Engineer: The target is a helix-turn-helix domain protein from Lactobacillaceae, similar to InsJ of insertion element IS150: MKDGRKTTKIERIEIAEWTIAKNKQYAAAMKHFNVSHGQVYSWVRKYEQHGPEALADRRGKNKEQKGELTENEKKDLEIKRLRARLEYVSS

The starting nanobody, numbered sequentially, is: QVQLVESGGGLVQAGGSLRLSCAASGSIPSFNTMGWYRQAPGKQRELVAAIFSLGGTDYADSVKGRFTISRDNAKNTVYLQMNSLKPGDTAVYYCNLRNFPRRGTEDYWGQGTQVTVSS

Co-folded model of the target and the binder:
Amino acid sequence: MKDGRKTTKIERIEIAEWTIAKNKQYAAAMKHFNVSHGQVYSWVRKYEQHGPEALADRRGKNKEQKGELTENEKKDLEIKRLRARLEYVSS
Amino acid sequence: QVQLVESGGGLVQAGGSLRLSCAASGSIPSFNTMGWYRQAPGKQRELVAAIFSLGGTDYADSVKGRFTISRDNAKNTVYLQMNSLKPGDTAVYYCNLRNFPRRGTEDYWGQGTQVTVSS
Repeated sequence: MKDGRKTTKIERIEIAEWTIAKNKQYAAAMKHFNVSHGQVYSWVRKYEQHGPEALADRRGKNKEQKGELTENEKKDLEIKRLRARLEYVSS
Repeated sequence: QVQLVESGGGLVQAGGSLRLSCAASGSIPSFNTMGWYRQAPGKQRELVAAIFSLGGTDYADSVKGRFTISRDNAKNTVYLQMNSLKPGDTAVYYCNLRNFPRRGTEDYWGQGTQVTVSS
């Protein structure tokens, strides 16, 4: 599984969220989704720093990218993440 | 295994609003993506909005700022608030649930609900 496969934006968001919900167990995500370590690590990092919109396919696009999240946006994302994980574990 | 039941479609004048609901029942995976797709006659089915398990969302460009997807995980229900409707929004709207088996994805679909926007 060294070479990554093609993925869609929706898949990348799903994989990043799944991995975050599994306490960033990258090896489990690689096996579950048949993706490389580099792919999953990059998607989780981008998701946590810039949100799900950062997982769009950016090849060949203009340099207009959403910048880093503000500290308030990062805190808000963390609150949403913890609430969703709590519901996931509780179900 | 999963049944999806849409409601809330109908006829509305341009500029109006509708709220679609989709209730999921059966063996609902704890980690899933829910969403709304639409298909007008003679066109391919297209994504309208998706909501992910940790609360991320994705919208088609044509509906950004007008439509809002949300979910109530306790009720296994997803909603689509559609504001500022245009005739071009006329379509059958389908609820979707995606789960993530060991490999690949598995999609479940509702029967669809008609949304008609008159000029």

Analyst: All structures and binding effects here are computed, not measured.

Engineer: Is L54W expected to keep, gain or lose binding?

Analyst: It likely loses a great deal. In CDR2, Leu54 rests against target Glu17, Ile20 and Ala84, and its backbone hydrogen-bonds to Glu17. Tryptophan yields no reliable pose, perhaps because it is too bulky.

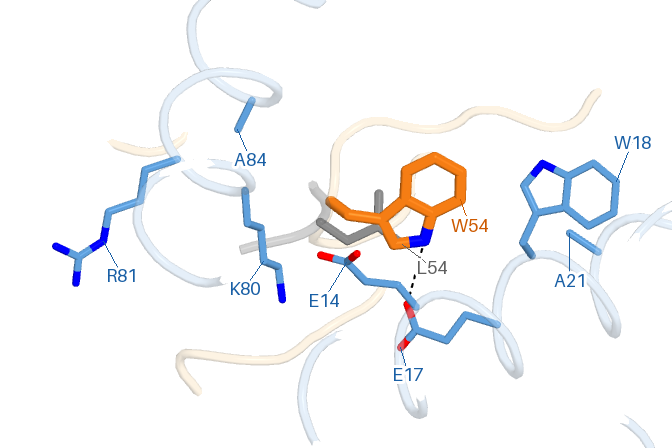
L54W near target Glu17 and Ala84, with the old side chain gray, the new orange and target residues blue. Only one of the repeated predictions is pictured each time, with dashes for its possible hydrogen bonds; the text goes by what most predictions agree on, which may be fewer bonds.

Engineer: My budget only covers predicted improvements. Does R102P qualify?

Analyst: It doesn't; predicted binding is flat. Arginine and proline at this CDR3 position both just graze target His32, so little seems at stake.

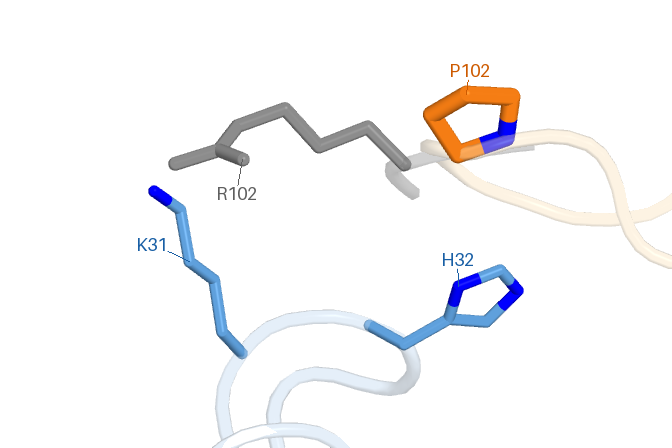
R102P near target Lys31 and His32.

Engineer: Can I order F100R without expecting to lose binding?

Analyst: Yes, predicted binding improves. In CDR3, Phe100 lies against target Glu14 and Phe33. Arginine keeps that packing, adds salt bridges to Glu11 and Glu14, and makes a backbone hydrogen bond to His32, which the binder's Arg102 and Arg103 also engage. Positive charge appears to suit this acidic patch. This becomes the baseline.

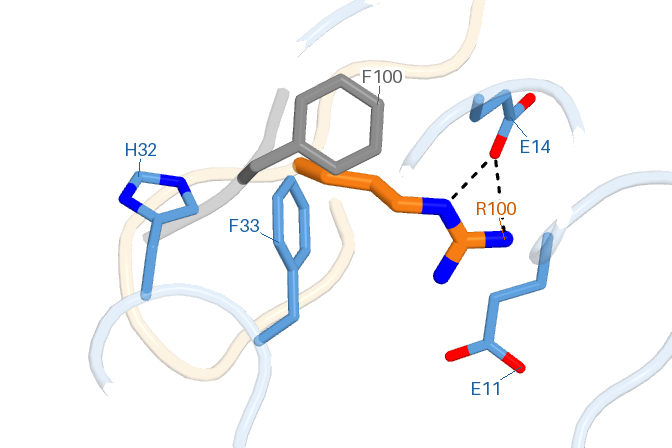
F100R with target Glu11, Glu14, His32 and Phe33.

Engineer: Which way is F31H expected to move binding?

Analyst: Likely far down. Phe31 in CDR1 sits against target Glu17 and Trp18. Histidine touches Trp18 and Ala21 but leaves Glu17; its smaller, more polar ring probably fits less well.

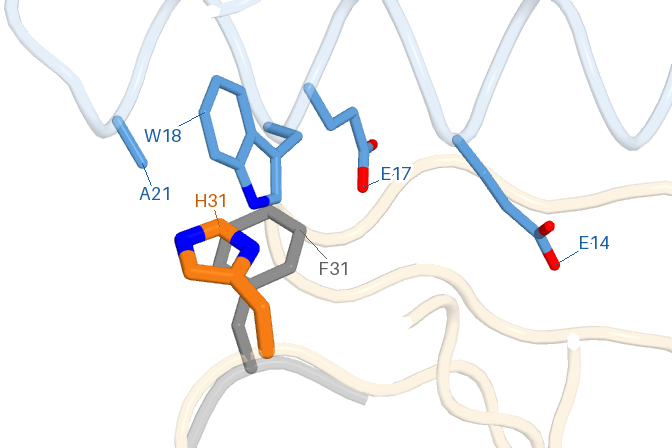
F31H with target Glu17, Trp18 and Ala21.

Engineer: Does F31Y qualify as a predicted improvement?

Analyst: No, predicted binding drops. Tyrosine also leaves target Glu17, touching Trp18, Ala21 and Lys22. It fares better than histidine, but the added hydroxyl may displace the ring.

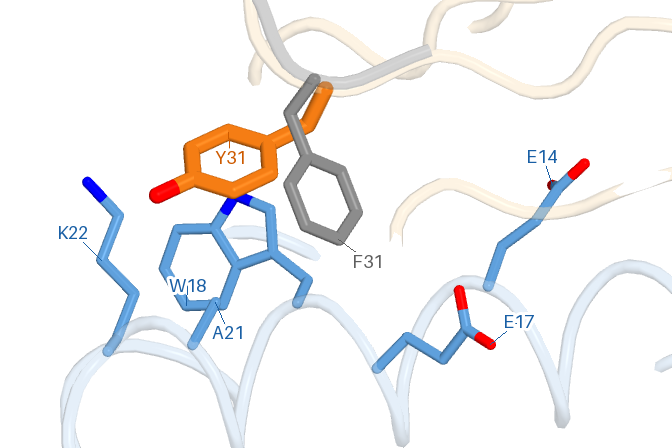
F31Y with target Glu17, Trp18, Ala21 and Lys22.

Engineer: Can I order T33L without expecting a loss?

Analyst: No, binding likely falls sharply. Thr33 in CDR1 nestles against target Glu14 and hydrogen-bonds to it. Leucine is larger and lacks the hydroxyl, and no dependable pose emerges.

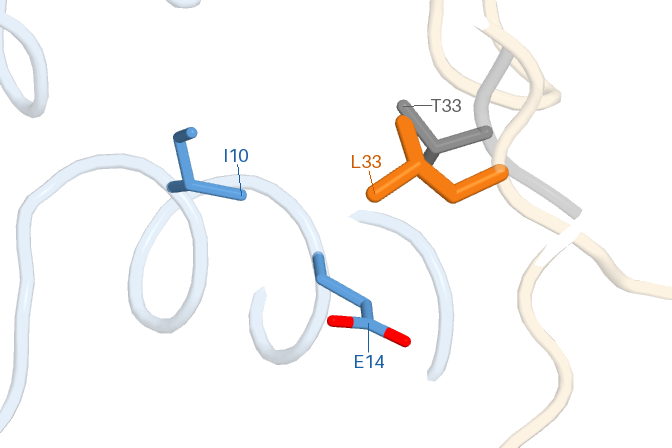
T33L near target Ile10 and Glu14.

Engineer: What is the forecast for T33K?

Analyst: A large loss, again without a trustworthy pose. Lysine could in principle pair with target Glu14, so both results suggest this spot needs something short, like threonine.

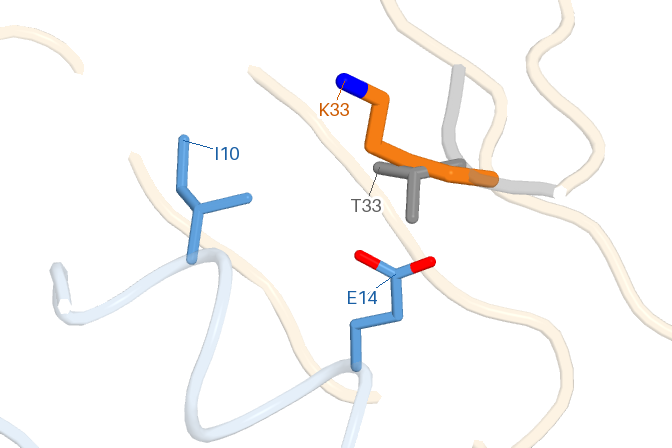
T33K near target Ile10 and Glu14.

Engineer: Does S53N earn a place in my budget?

Analyst: No, predicted binding goes down. Serine and asparagine at this CDR2 position make the same backbone hydrogen bond to target Glu17, so the contacts leave the loss unexplained.

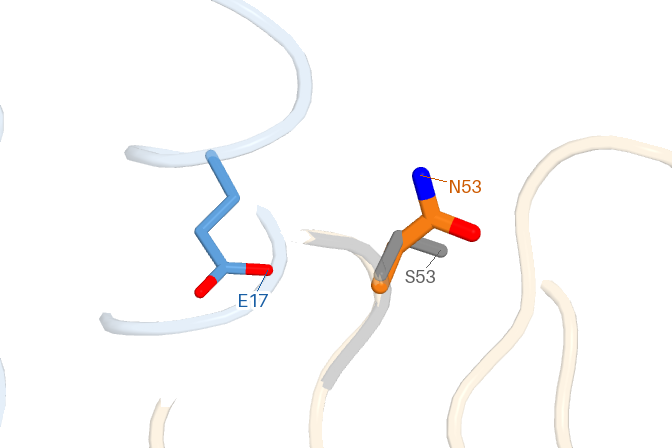
S53N beside target Glu17.

Engineer: Is G56S safe to order?

Analyst: Yes, binding is predicted to improve. Gly56 in CDR2 only skims target Glu17, Tyr47 and Pro52. Serine hydrogen-bonds to Glu17 and Tyr47 and settles against Pro52, so a small hydroxyl seems to fill an unused polar site. The baseline now carries F100R and G56S.

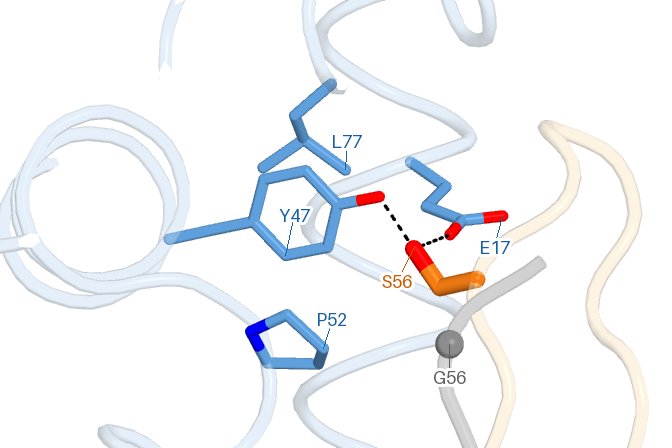
G56S with target Glu17, Tyr47 and Pro52.

Engineer: Should I expect L54G to keep, gain or lose binding?

Analyst: Expect a heavy loss. Leucine's packing with target Glu17, Ile20 and Ala84 disappears, and the nanobody adopts a different pose, with Gly54's backbone bonding to Glu14. Taken with tryptophan, this suggests a need for a medium-sized hydrophobic group.

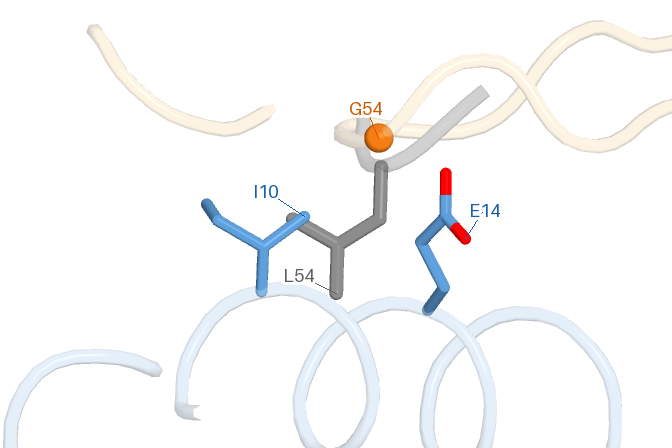
L54G near target Ile10 and Glu14, with the old binder laid onto the new pose.

Engineer: Is P101I worth funding as an improvement?

Analyst: No, predicted binding declines. Either residue merely brushes target His32, but with isoleucine the neighboring Arg100 loses its hydrogen bond to His32, and Arg103 its bonds to Lys31 and His32. Proline's rigid ring probably holds CDR3 in shape.

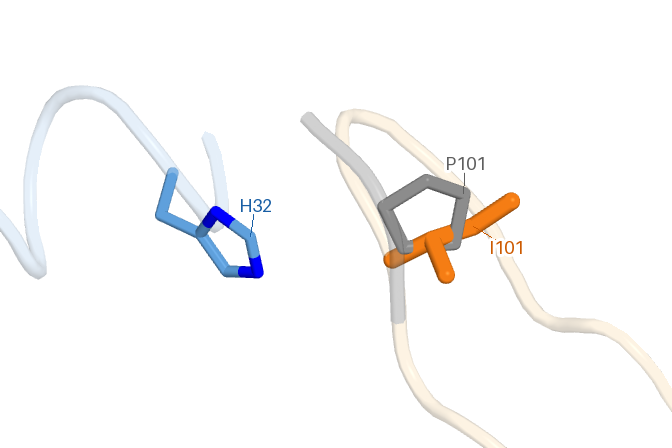
P101I beside target His32.

Engineer: Can I order R98P without worry?

Analyst: No, binding likely drops steeply. Arg98 in CDR3 forms a salt bridge with target Glu14. Proline removes the charge and may distort the backbone; no credible pose remains to separate these effects.

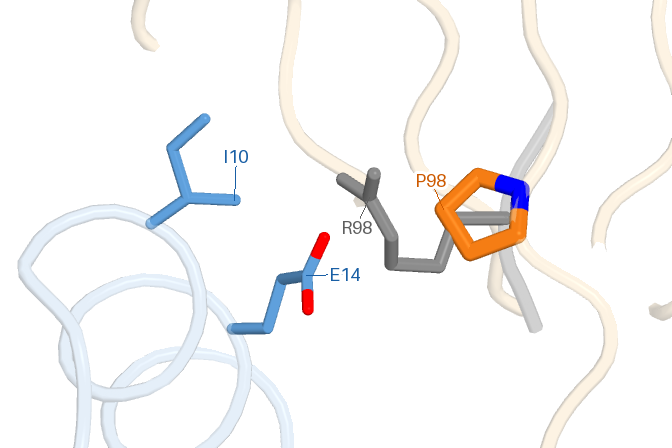
R98P near target Ile10 and Glu14, with the variant laid onto the earlier design's pose.

Engineer: How is S53Y expected to affect binding?

Analyst: It likely stays about the same. Tyrosine keeps the backbone bond to target Glu17 and reaches Ala84, while the binder's Leu54 leaves Ala84 and Phe31 leaves Glu17. The exchange may cancel out, and it argues against size as asparagine's problem. The baseline keeps serine.

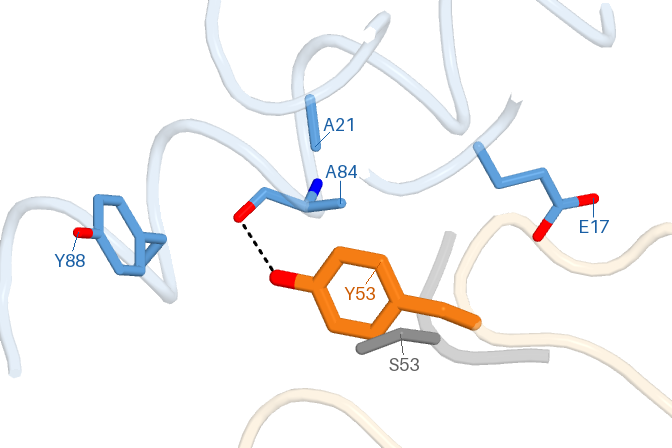
S53Y with target Glu17 and Ala84.

Engineer: Does S30T qualify for the budget?

Analyst: It doesn't; predicted binding is level. Neither residue at this CDR1 position has any lasting contact with the target.

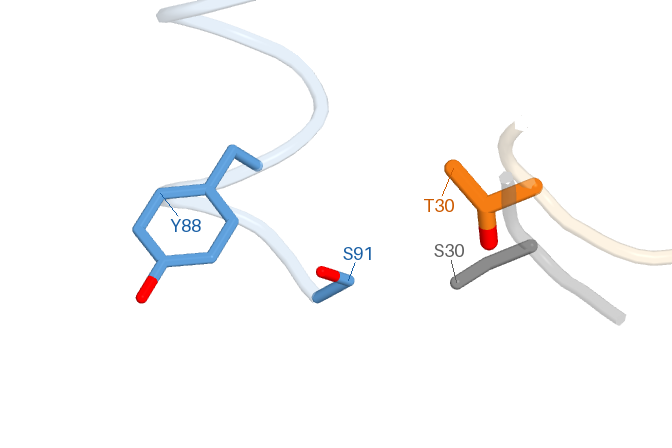
S30T near target Tyr88 and Ser91.

Engineer: Can I order R102S without expecting weaker binding?

Analyst: Yes, predicted binding holds steady, so the baseline stands. Arg102 now touches target His32 and bonds to it through the backbone, but sits near the like-charged Lys31. Serine only grazes both. The binder's Arg103 gains a hydrogen bond to Asn34, while Leu54 leaves Ala84. Relieved repulsion may help offset the losses.

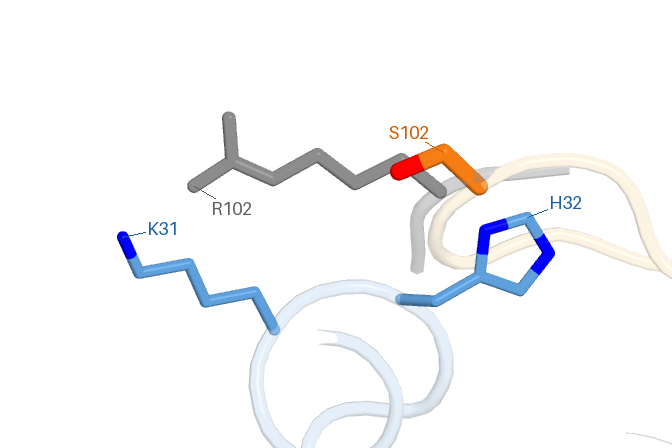
R102S near target Lys31 and His32.

Engineer: Is F31V predicted to keep, gain or lose binding?

Analyst: It likely loses a lot. Valine retains target Trp18 but not Glu17. The binder's Leu54 also slips off Ala84, and Arg103 loses its bonds to Lys31 and His32. Alongside histidine and tyrosine, this suggests the site prefers a full-sized, nonpolar ring.

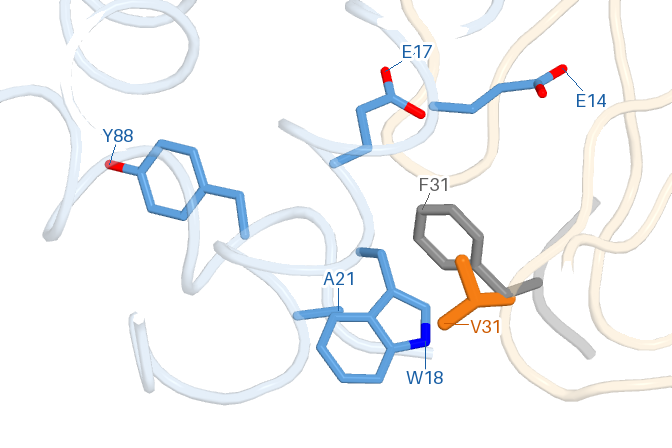
F31V with target Glu17 and Trp18.

Engineer: Does P101L count as an improvement?

Analyst: No, predicted binding falls. Leucine lightly touches target His32 and Phe33, and the binder's Arg102 gains a backbone-to-backbone bond with His32. But Arg100 loses its His32 bond and its packing against Glu14, and Leu54 leaves Ala84. Again, proline seems to position its neighbors.

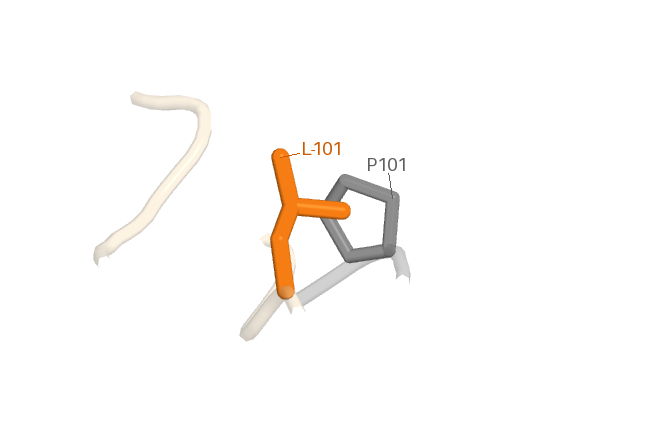
P101L, with the old binder laid onto the new pose and no target residue close enough to draw.

Engineer: Is P101N safe to order?

Analyst: No, binding likely drops a long way. Asparagine gives up proline's light touch on target His32. The binder's Arg98 loses its Glu14 salt bridge, Arg102 its His32 packing and Arg103 its bond to the Lys31 backbone. A looser loop would explain losses this widespread.

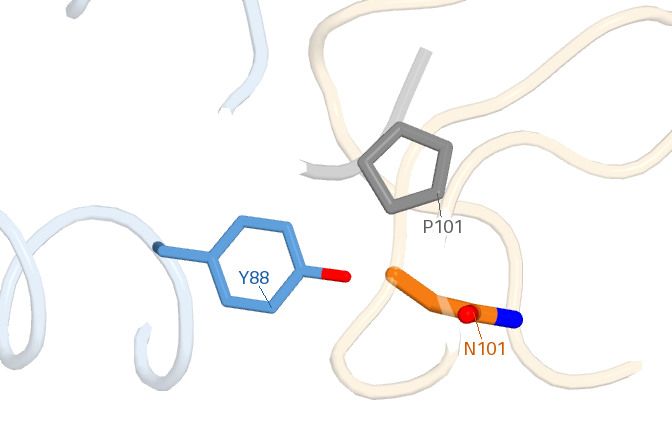
P101N near target Tyr88, with the old binder laid onto the new pose.

Engineer: Which design comes out best?

Analyst: The one carrying F100R and G56S. Its predicted binding is far better than the starting nanobody's, though the modelled interface is only moderately certain. Its sequence is: QVQLVESGGGLVQAGGSLRLSCAASGSIPSFNTMGWYRQAPGKQRELVAAIFSLGSTDYADSVKGRFTISRDNAKNTVYLQMNSLKPGDTAVYYCNLRNRPRRGTEDYWGQGTQVTVSS

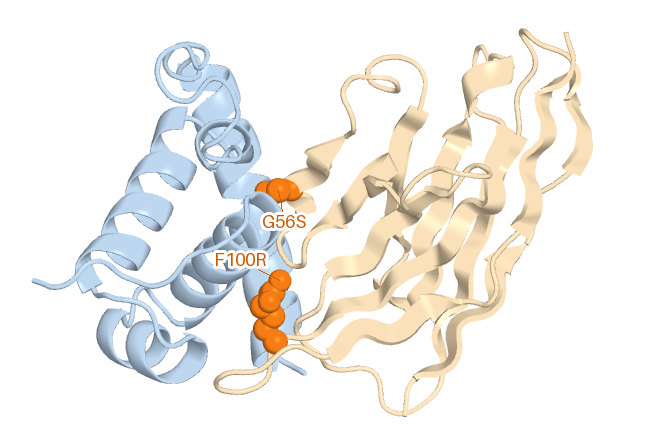
The final complex, with the target pale blue, the binder pale orange and the F100R and G56S side chains as orange spheres.

Engineer: What does this target want from a binder?

Analyst: The predictions favor a binder built around the acidic helix bearing target Glu11, Glu14 and Glu17. Arg98 and Arg100 supply positive charge, short Thr33 hydrogen-bonds to Glu14, and Ser56 links Glu17 with Tyr47. Nonpolar packing comes from Phe31 beside target Trp18 and medium-sized Leu54 against Ile20 and Ala84. The binder's Phe52 against Ile10 and Ile13, and its Asp58 paired with Lys9, also sit in the interface but are untested.

Pro101 is favored, apparently for loop shape, while binder positions 30 and 102 tolerate the mutations tried and position 53 accepts tyrosine but not asparagine. The predictions argue against long side chains at 33, very large or absent ones at 54, proline at 98, and replacing Phe31 or Pro101.